Scientist: The target is ribonuclease P protein component 1 from the DPANN group.

Target sequence: MKHKLSDVLKHEFVGREIEIISCTNPSLVGKKGVVVDETKNTFTIDEKGTFKKVLKSHIIFRTKFQGKVLEIDGKELVFRPEDRIKRR

Starting nanobody, numbered sequentially along the chain: QVQLQESGGGLVQAGGSLRLSCAASGRTSSIVDMGWFRQAPGKEREFVAAIDLETGSTYDADSVKGRFAISRDNAKNTVYLQMNSLKPEDTAVYYCAALTILPRGGIIVLKVYWGQGTQVTVSS

In silico complex, binder last:
């Protein structure tokens, strides 16, 4: 099966490092962390031992997938099947 | 930049069928997936169906499985939603969406473009 860059949207983000490029909370811009939890509408990231919960719709973030850096607006995470993301 | 134009909505009796079309224009070579979403009054927008434009692979929401089918026309960057066995619960504004990939320097930007929507009304 051929892997496409858009396939990043079909997998949960838990375990991936993200960098926040833009956020409605400006104090989070530039922060990097590993996603430790994901719900339909939120990420929880571990930034150097500090857990931060953010709404996906409030951020633009970057992550690596298949050796490339992808920039994703959290509002764009609509193409994901809900049955692969547990509601909490 | 991508522009999407939906067509084919309207009023239909329960049990009937409609076929929606969505034509993409502009930077269409950047489009990797297309799909349909719908929003009924007072409800959140929900996923209906999507198609991978390269492979033709499709994915449908459980609420429409077996009744709706997404397809594509490779020559024209157009996707279709065939809606059969329509129910009053299918009444909604149906939106076309296109997922694009655009390289910018050393990063890859993913962006979704939306159409303006087409009304589907199913009477009992």
């Amino acid at each position: 099966m051929k892997h496409k860059l858009s396939d990043v949207l079909k997998h949960e983000f838990v375990g991936r490092e993200i960098e926040i490029i833009s956020c409605t909370n400006p104090s989070l811009v530039g922060k990097k962390g590993v996603v430790v939890d994901e719900t339909k509408n939120t990420f929880t990231i571990d930034e150097k031992g500090t857990f931060k919960k953010v709404l996906k719709s409030h951020i633009i973030f970057r992550t690596k997938f298949q050796g490339k850096v992808l920039e994703i607006d959290g509002k764009e995470l609509v193409f994901r099947p809900e049955d692969r993301i547990k509601r909490r | 930049q991508v522009q999407l134009q939906e067509s084919g909505g309207g009023l239909v009796q329960a049990g009937g069928s409609l076929r929606l079309s969505c034509a993409a224009s502009g930077r269409t070579s950047s489009i990797v997936d297309m799909g349909w979403f719908r929003q009924a009054p007072g409800k959140e927008r929900e996923f209906v169906a999507a198609i991978d434009l390269e492979t033709g692979s499709t994915y449908d929401a459980d609420s429409v499985k077996g009744r709706f089918a997404i397809s594509r026309d490779n020559a024209k960057n157009t996707v279709y939603l065939q809606m059969n066995s329509l129910k009053p619960e299918d009444t909604a504004v149906y939106y076309c969406a296109a997922l694009t990939i655009l390289p910018r320097g050393g990063i890859i930007v993913l962006k979704v473009y939306w159409g303006q929507g087409t009304q589907v009304t199913v009477s009992s």

All structures and binding outcomes here are computer predictions, not measurements.

The first step is Y59F+L110W, in CDR2 and CDR3. What happens?

Colleague: Predicted binding is weaker. The binder loses a hydroxyl at 59 and gains a bulky ring at 110, but neither design is placed reliably on the target, so contacts can't explain it.

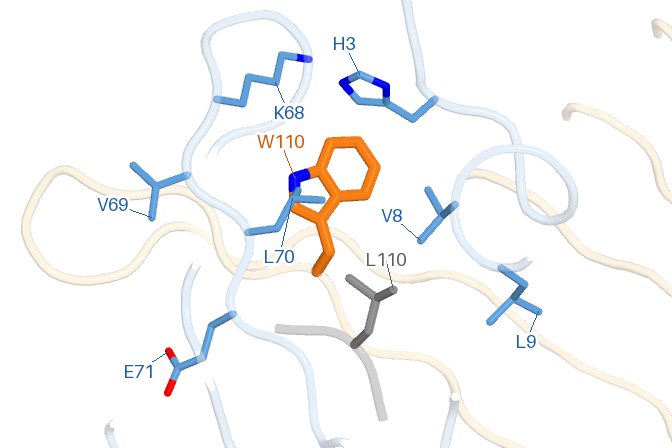
L110W near target Leu9, Leu70 and Glu71, with the old side chain gray, the new one orange and target residues blue. In every panel, a dashed line is a polar contact in that particular model; only those that persist from model to model count as bonds in the text.

Scientist: And L110N alone?

Colleague: Also weaker than the start, in the prediction. A polar amide replaces leucine, which may hint that this position prefers a hydrophobic group, though the pose remains uncertain.

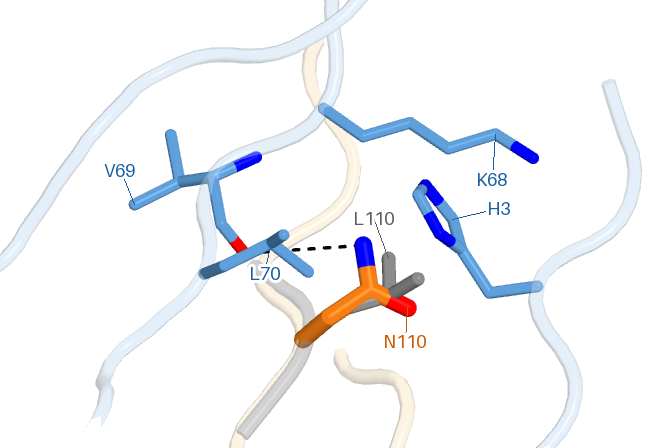
L110N near target Lys68, Val69 and Leu70, with the old binder laid onto the new pose.

Scientist: What about L110I+V112T, both in CDR3?

Colleague: Predicted binding weakens. Isoleucine branches closer to the backbone and threonine adds a hydroxyl, but there are no trustworthy contacts to interpret.

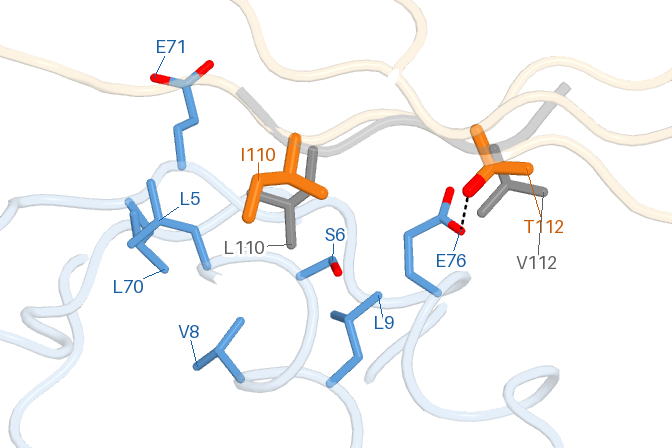
L110I+V112T near target Leu9, Leu70, Glu71 and Glu76.

Scientist: How does L99F+I101Y fare in that loop?

Colleague: It gives weaker predicted binding. Both swaps replace aliphatic side chains with larger aromatic ones. Without a settled pose, I can't say whether crowding is responsible.

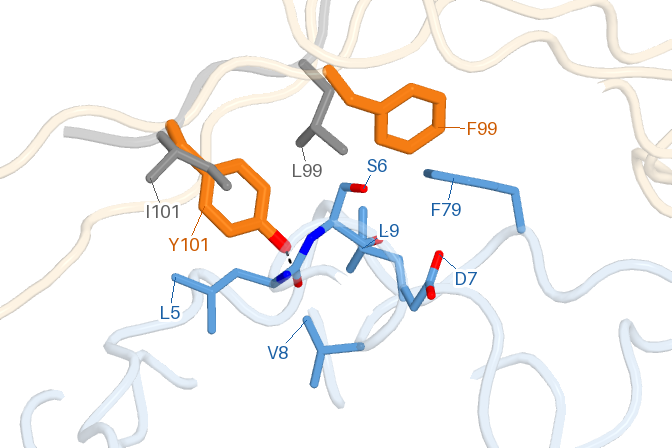
L99F+I101Y near target Ser6, Leu9 and Phe79.

Scientist: And V112P?

Colleague: Modelled binding is weaker, so the start remains the incumbent, our best design so far. Proline restricts the backbone and removes its amide hydrogen. Either could matter, but the placement is too uncertain to tell.

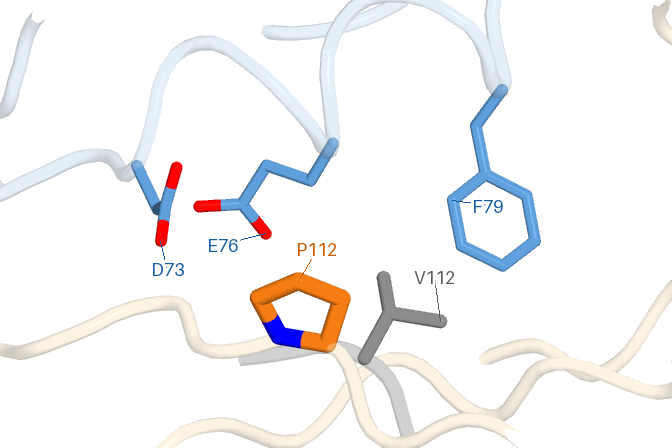
V112P near target Asp73, Glu76 and Phe79.

Scientist: Next is E54S+G106N, in CDR2 and CDR3.

Colleague: Predicted binding is much stronger, and this becomes the incumbent, now with a well-defined pose. Yet binder Ser54 only grazes target Lys4, and binder Asn106 only brushes target Val69, which hardly explains the gain. Removing a charge or restraining a flexible glycine position might help, but I can't separate the swaps.

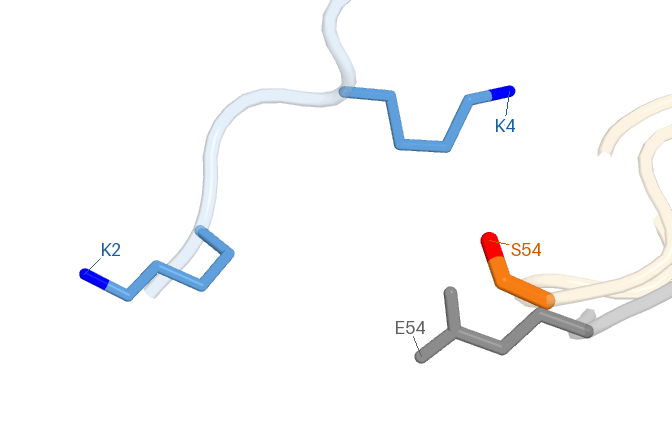
E54S near target Lys2 and Lys4.

Scientist: Building on that, what does R104M do in CDR3?

Colleague: Predicted binding is about unchanged, and the incumbent stays. Binder Arg104 forms a salt bridge with target Glu71 but also lies near the positive target Arg62. Methionine makes no lasting contact, so losing an attraction and a repulsion together may roughly cancel out.

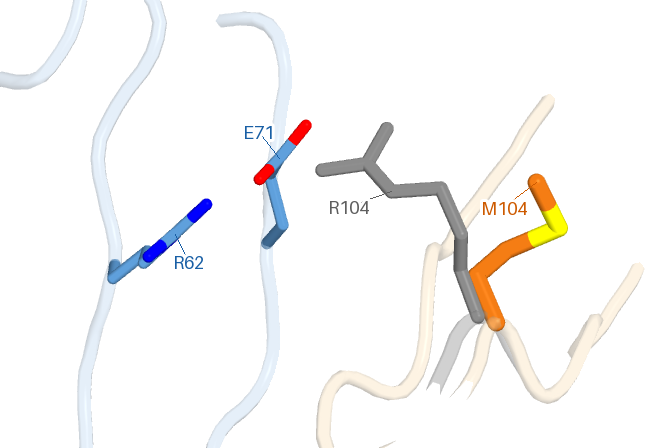
R104M near target Arg62 and Glu71.

Scientist: And R104Y?

Colleague: That weakens predicted binding, and the pose becomes uncertain. Methionine gives up the salt bridge to target Glu71 without evident cost, so I suspect tyrosine's rigid ring more than the missing charge.

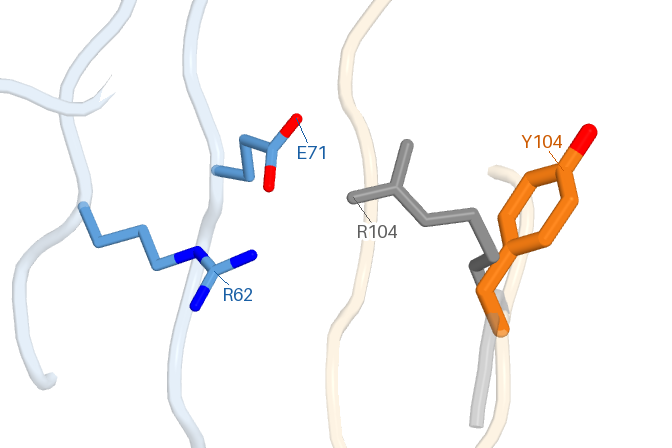
R104Y near target Arg62 and Glu71.

Scientist: What comes of G35I+Y59N, in CDR1 and CDR2?

Colleague: Weaker predicted binding. In the incumbent, binder Gly35 skims target Phe79 and binder Tyr59 rests on target Pro81; neither replacement holds a contact. The pose shifts, and although binder Leu99 gains target Ser6, binder Asp33 and Ala50 lose target Phe79, and binder Phe37 loses target Val78. Perhaps glycine leaves room for that hydrophobic patch while tyrosine's ring covers the proline.

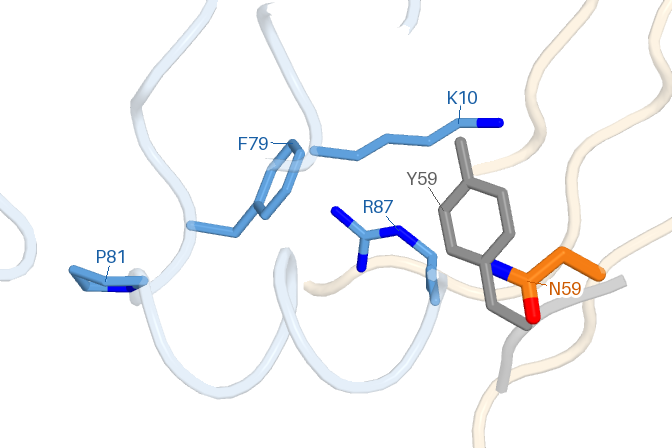
Y59N near target Lys10, Phe79 and Pro81.

Scientist: Back in CDR3, how about I108D+V109Y?

Colleague: Binding is predicted to be weaker, with no reliable pose. Binder Ile108 lies against target Leu5, Lys68 and Leu70, and its backbone pairs with those of target Val69 and Glu71. Binder Val109 hardly reaches Glu71. A charged aspartate probably suits that largely nonpolar packing poorly, though the tyrosine may contribute.

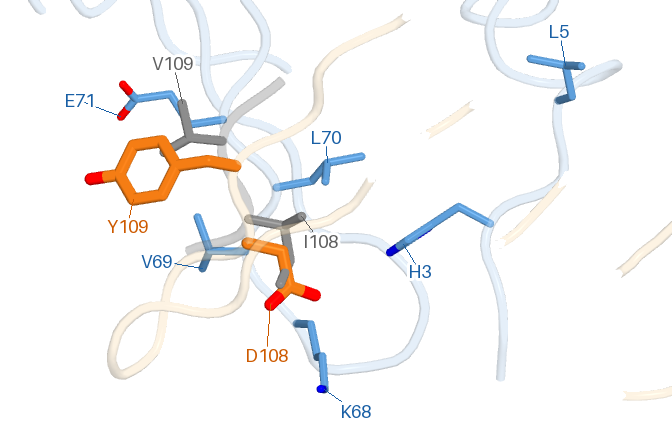
I108D+V109Y near target Leu5, Lys68, Leu70 and Glu71.

Scientist: What does L99Q do?

Colleague: It makes predicted binding much stronger and joins the incumbent. The binder's glutamine sits against target Leu9 and Phe79, just as leucine does. Elsewhere, binder Val112 gains packing with target Val78, and binder Asp62 is no longer close to the like-charged target Asp83. The local contacts don't explain the gain; the polar amide may let the binder settle more favorably overall.

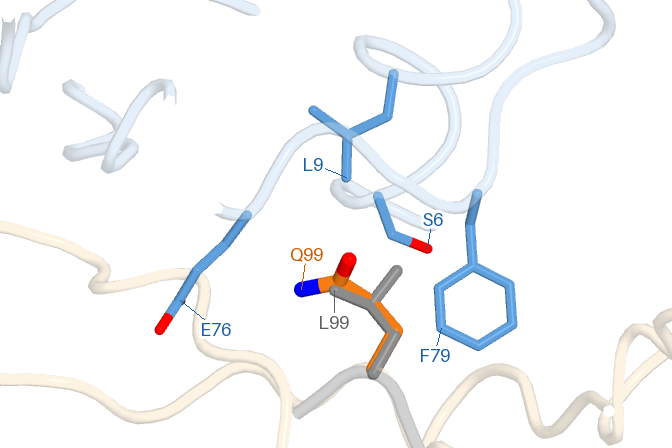
L99Q near target Ser6, Leu9 and Phe79.

Scientist: Then V109R+L110I?

Colleague: Far weaker predicted binding. Binder Arg109 turns a glancing contact with target Glu71 into a salt bridge, and binder Phe47 and Ile108 gain packing with target Pro81 and Lys68, respectively. But binder Leu110 nestles among target Leu9, Leu70 and Ile72 and hydrogen-bonds backbone to backbone with Glu71, whereas isoleucine keeps only Leu9. Binder Ile107 also loses target Arg62. The new charge pair apparently can't compensate for a poorer fit.

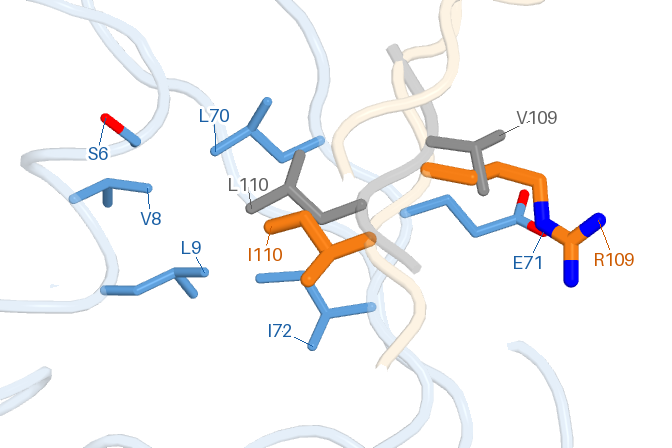
V109R+L110I near target Leu9, Leu70, Glu71 and Ile72.

Scientist: And V32L+V112I, in CDR1 and CDR3?

Colleague: Predicted binding is stronger, and both swaps carry forward. Binder position 32 trades packing and a backbone hydrogen bond with target Lys4 for packing against target Lys2, Leu5 and Ser6. Binder Ile112 keeps valine's backbone hydrogen bond to target Glu76 and its packing with Glu76 and Phe79, but drops Val78.

Binder Asp33 and Asp52 gain hydrogen bonds to target Ser6, and binder Thr55 meets target His3, while binder Ile107 leaves target Arg62, Val69 and Glu71. A closer fit along the target's N-terminal helix is a plausible reason, though neither swap is tested alone.

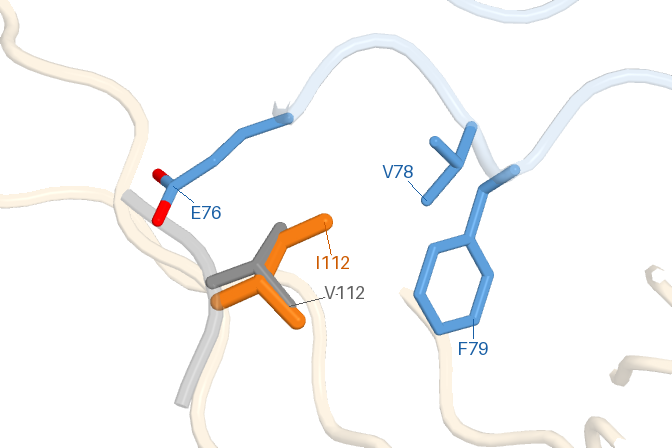
V112I near target Glu76, Val78 and Phe79.

Scientist: How does D52N+L110I turn out?

Colleague: Much weaker, by the prediction. In CDR2, binder Asp52 hydrogen-bonds to target Ser6 and forms a salt bridge with target Lys10; neutral asparagine holds neither. Binder Asp33 also loses its bridge to Lys10, and binder Leu32 loses Ser6. Binder Ile110 retains the backbone bond to target Glu71 but touches target Leu70 instead of Leu9 and Ile72. Both the lost charge and the altered branching could matter.

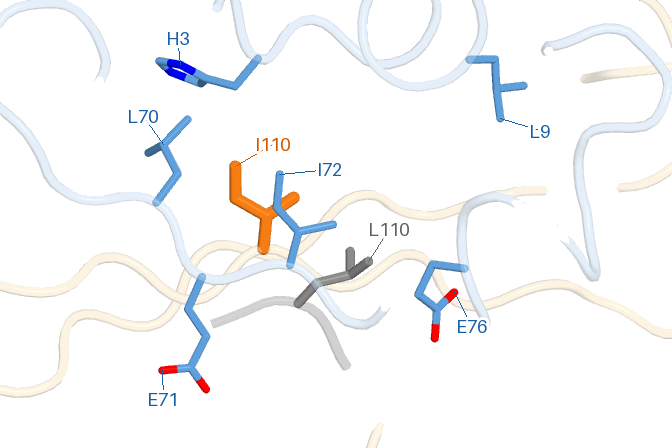
L110I near target Leu9, Leu70, Glu71 and Ile72.

Scientist: What about S30H+S54A, in CDR1 and CDR2?

Colleague: Predicted binding holds about level, so the incumbent stays. Before and after, binder position 30 only grazes target Lys2, and position 54 target His3. These side chains seem too peripheral to contribute much.

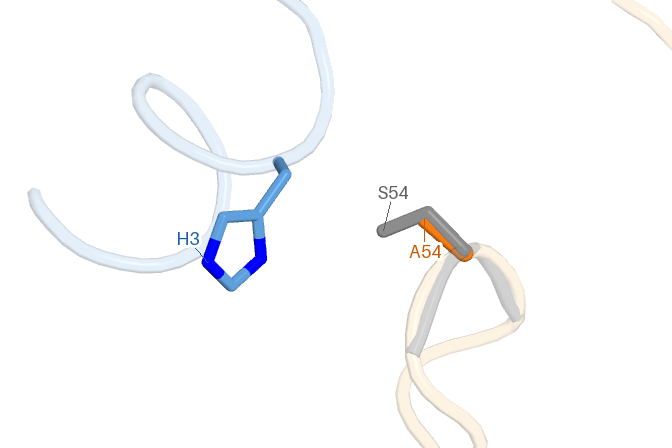
S54A near target His3.

Scientist: And S30P+I31M, in CDR1?

Colleague: Predicted binding becomes far weaker. Both positions lose their light touch on target Lys2, as binder Ser29 loses its backbone hydrogen bond to that lysine and binder Leu32 its packing there. Binder Asp33 no longer bonds to target Ser6, and binder Asp52 approaches the negative target Asp7. Binder Ile112 and Trp114 gain target Val78, evidently not enough. Proline may distort the loop, but methionine could share responsibility.

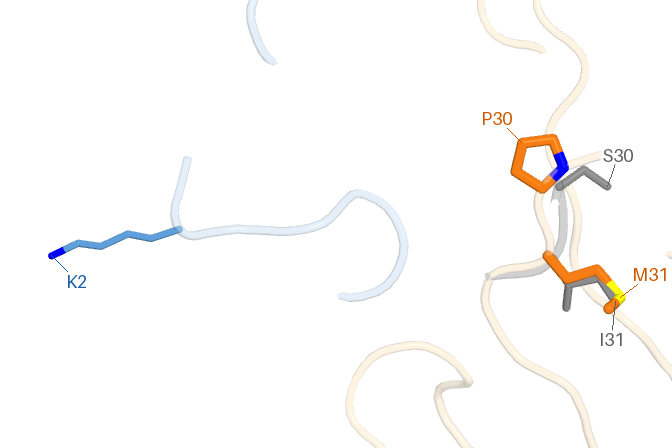
S30P+I31M near target Lys2.

Scientist: Which design is best overall?

Colleague: The one carrying V32L+E54S+L99Q+G106N+V112I, with much stronger predicted binding than the start and a confidently modelled interface.

Its sequence: QVQLQESGGGLVQAGGSLRLSCAASGRTSSILDMGWFRQAPGKEREFVAAIDLSTGSTYDADSVKGRFAISRDNAKNTVYLQMNSLKPEDTAVYYCAAQTILPRGNIIVLKIYWGQGTQVTVSS

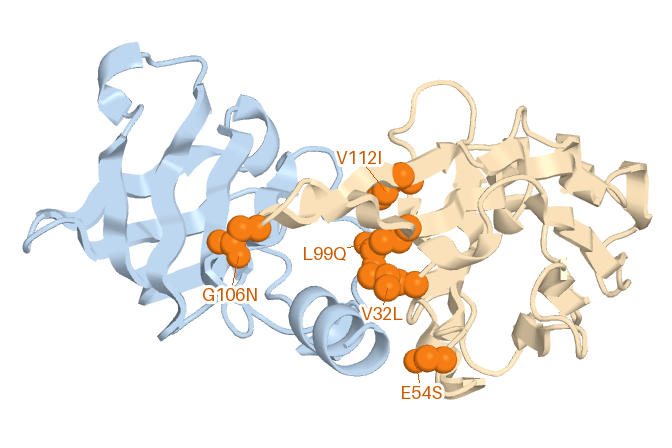
The whole final complex, with the target pale blue, the binder pale orange and side chains that differ from the start as orange spheres.

Scientist: So what does this target want from a binder?

Colleague: The predictions favor a CDR3 whose backbone pairs with target Val69 and Glu71 through binder Asn106, Ile108 and Leu110. Aliphatic side chains suit that stretch, with Ile108 against target Lys68 and Leu70, and Leu110 against target Leu9 and Ile72.

They also favor surrounding target Phe79 with mostly nonpolar binder residues, Phe37, Ala50, Ala97 and Ile112, plus glutamine rather than leucine at 99. Nearby, the ring of binder Tyr59 covers target Pro81 and Lys10. Along the N-terminal helix, they favor binder Leu32 for packing, and acidic Asp33 and Asp52 to meet target Ser6 and Lys10.

They disfavor tyrosine at binder position 104 and, in the starting design, asparagine at 110 or proline at 112. Paired swaps suggest, less firmly, avoiding isoleucine at 110, a negative charge at 108, bulk at 35, asparagine at 52 or 59, and proline at 30.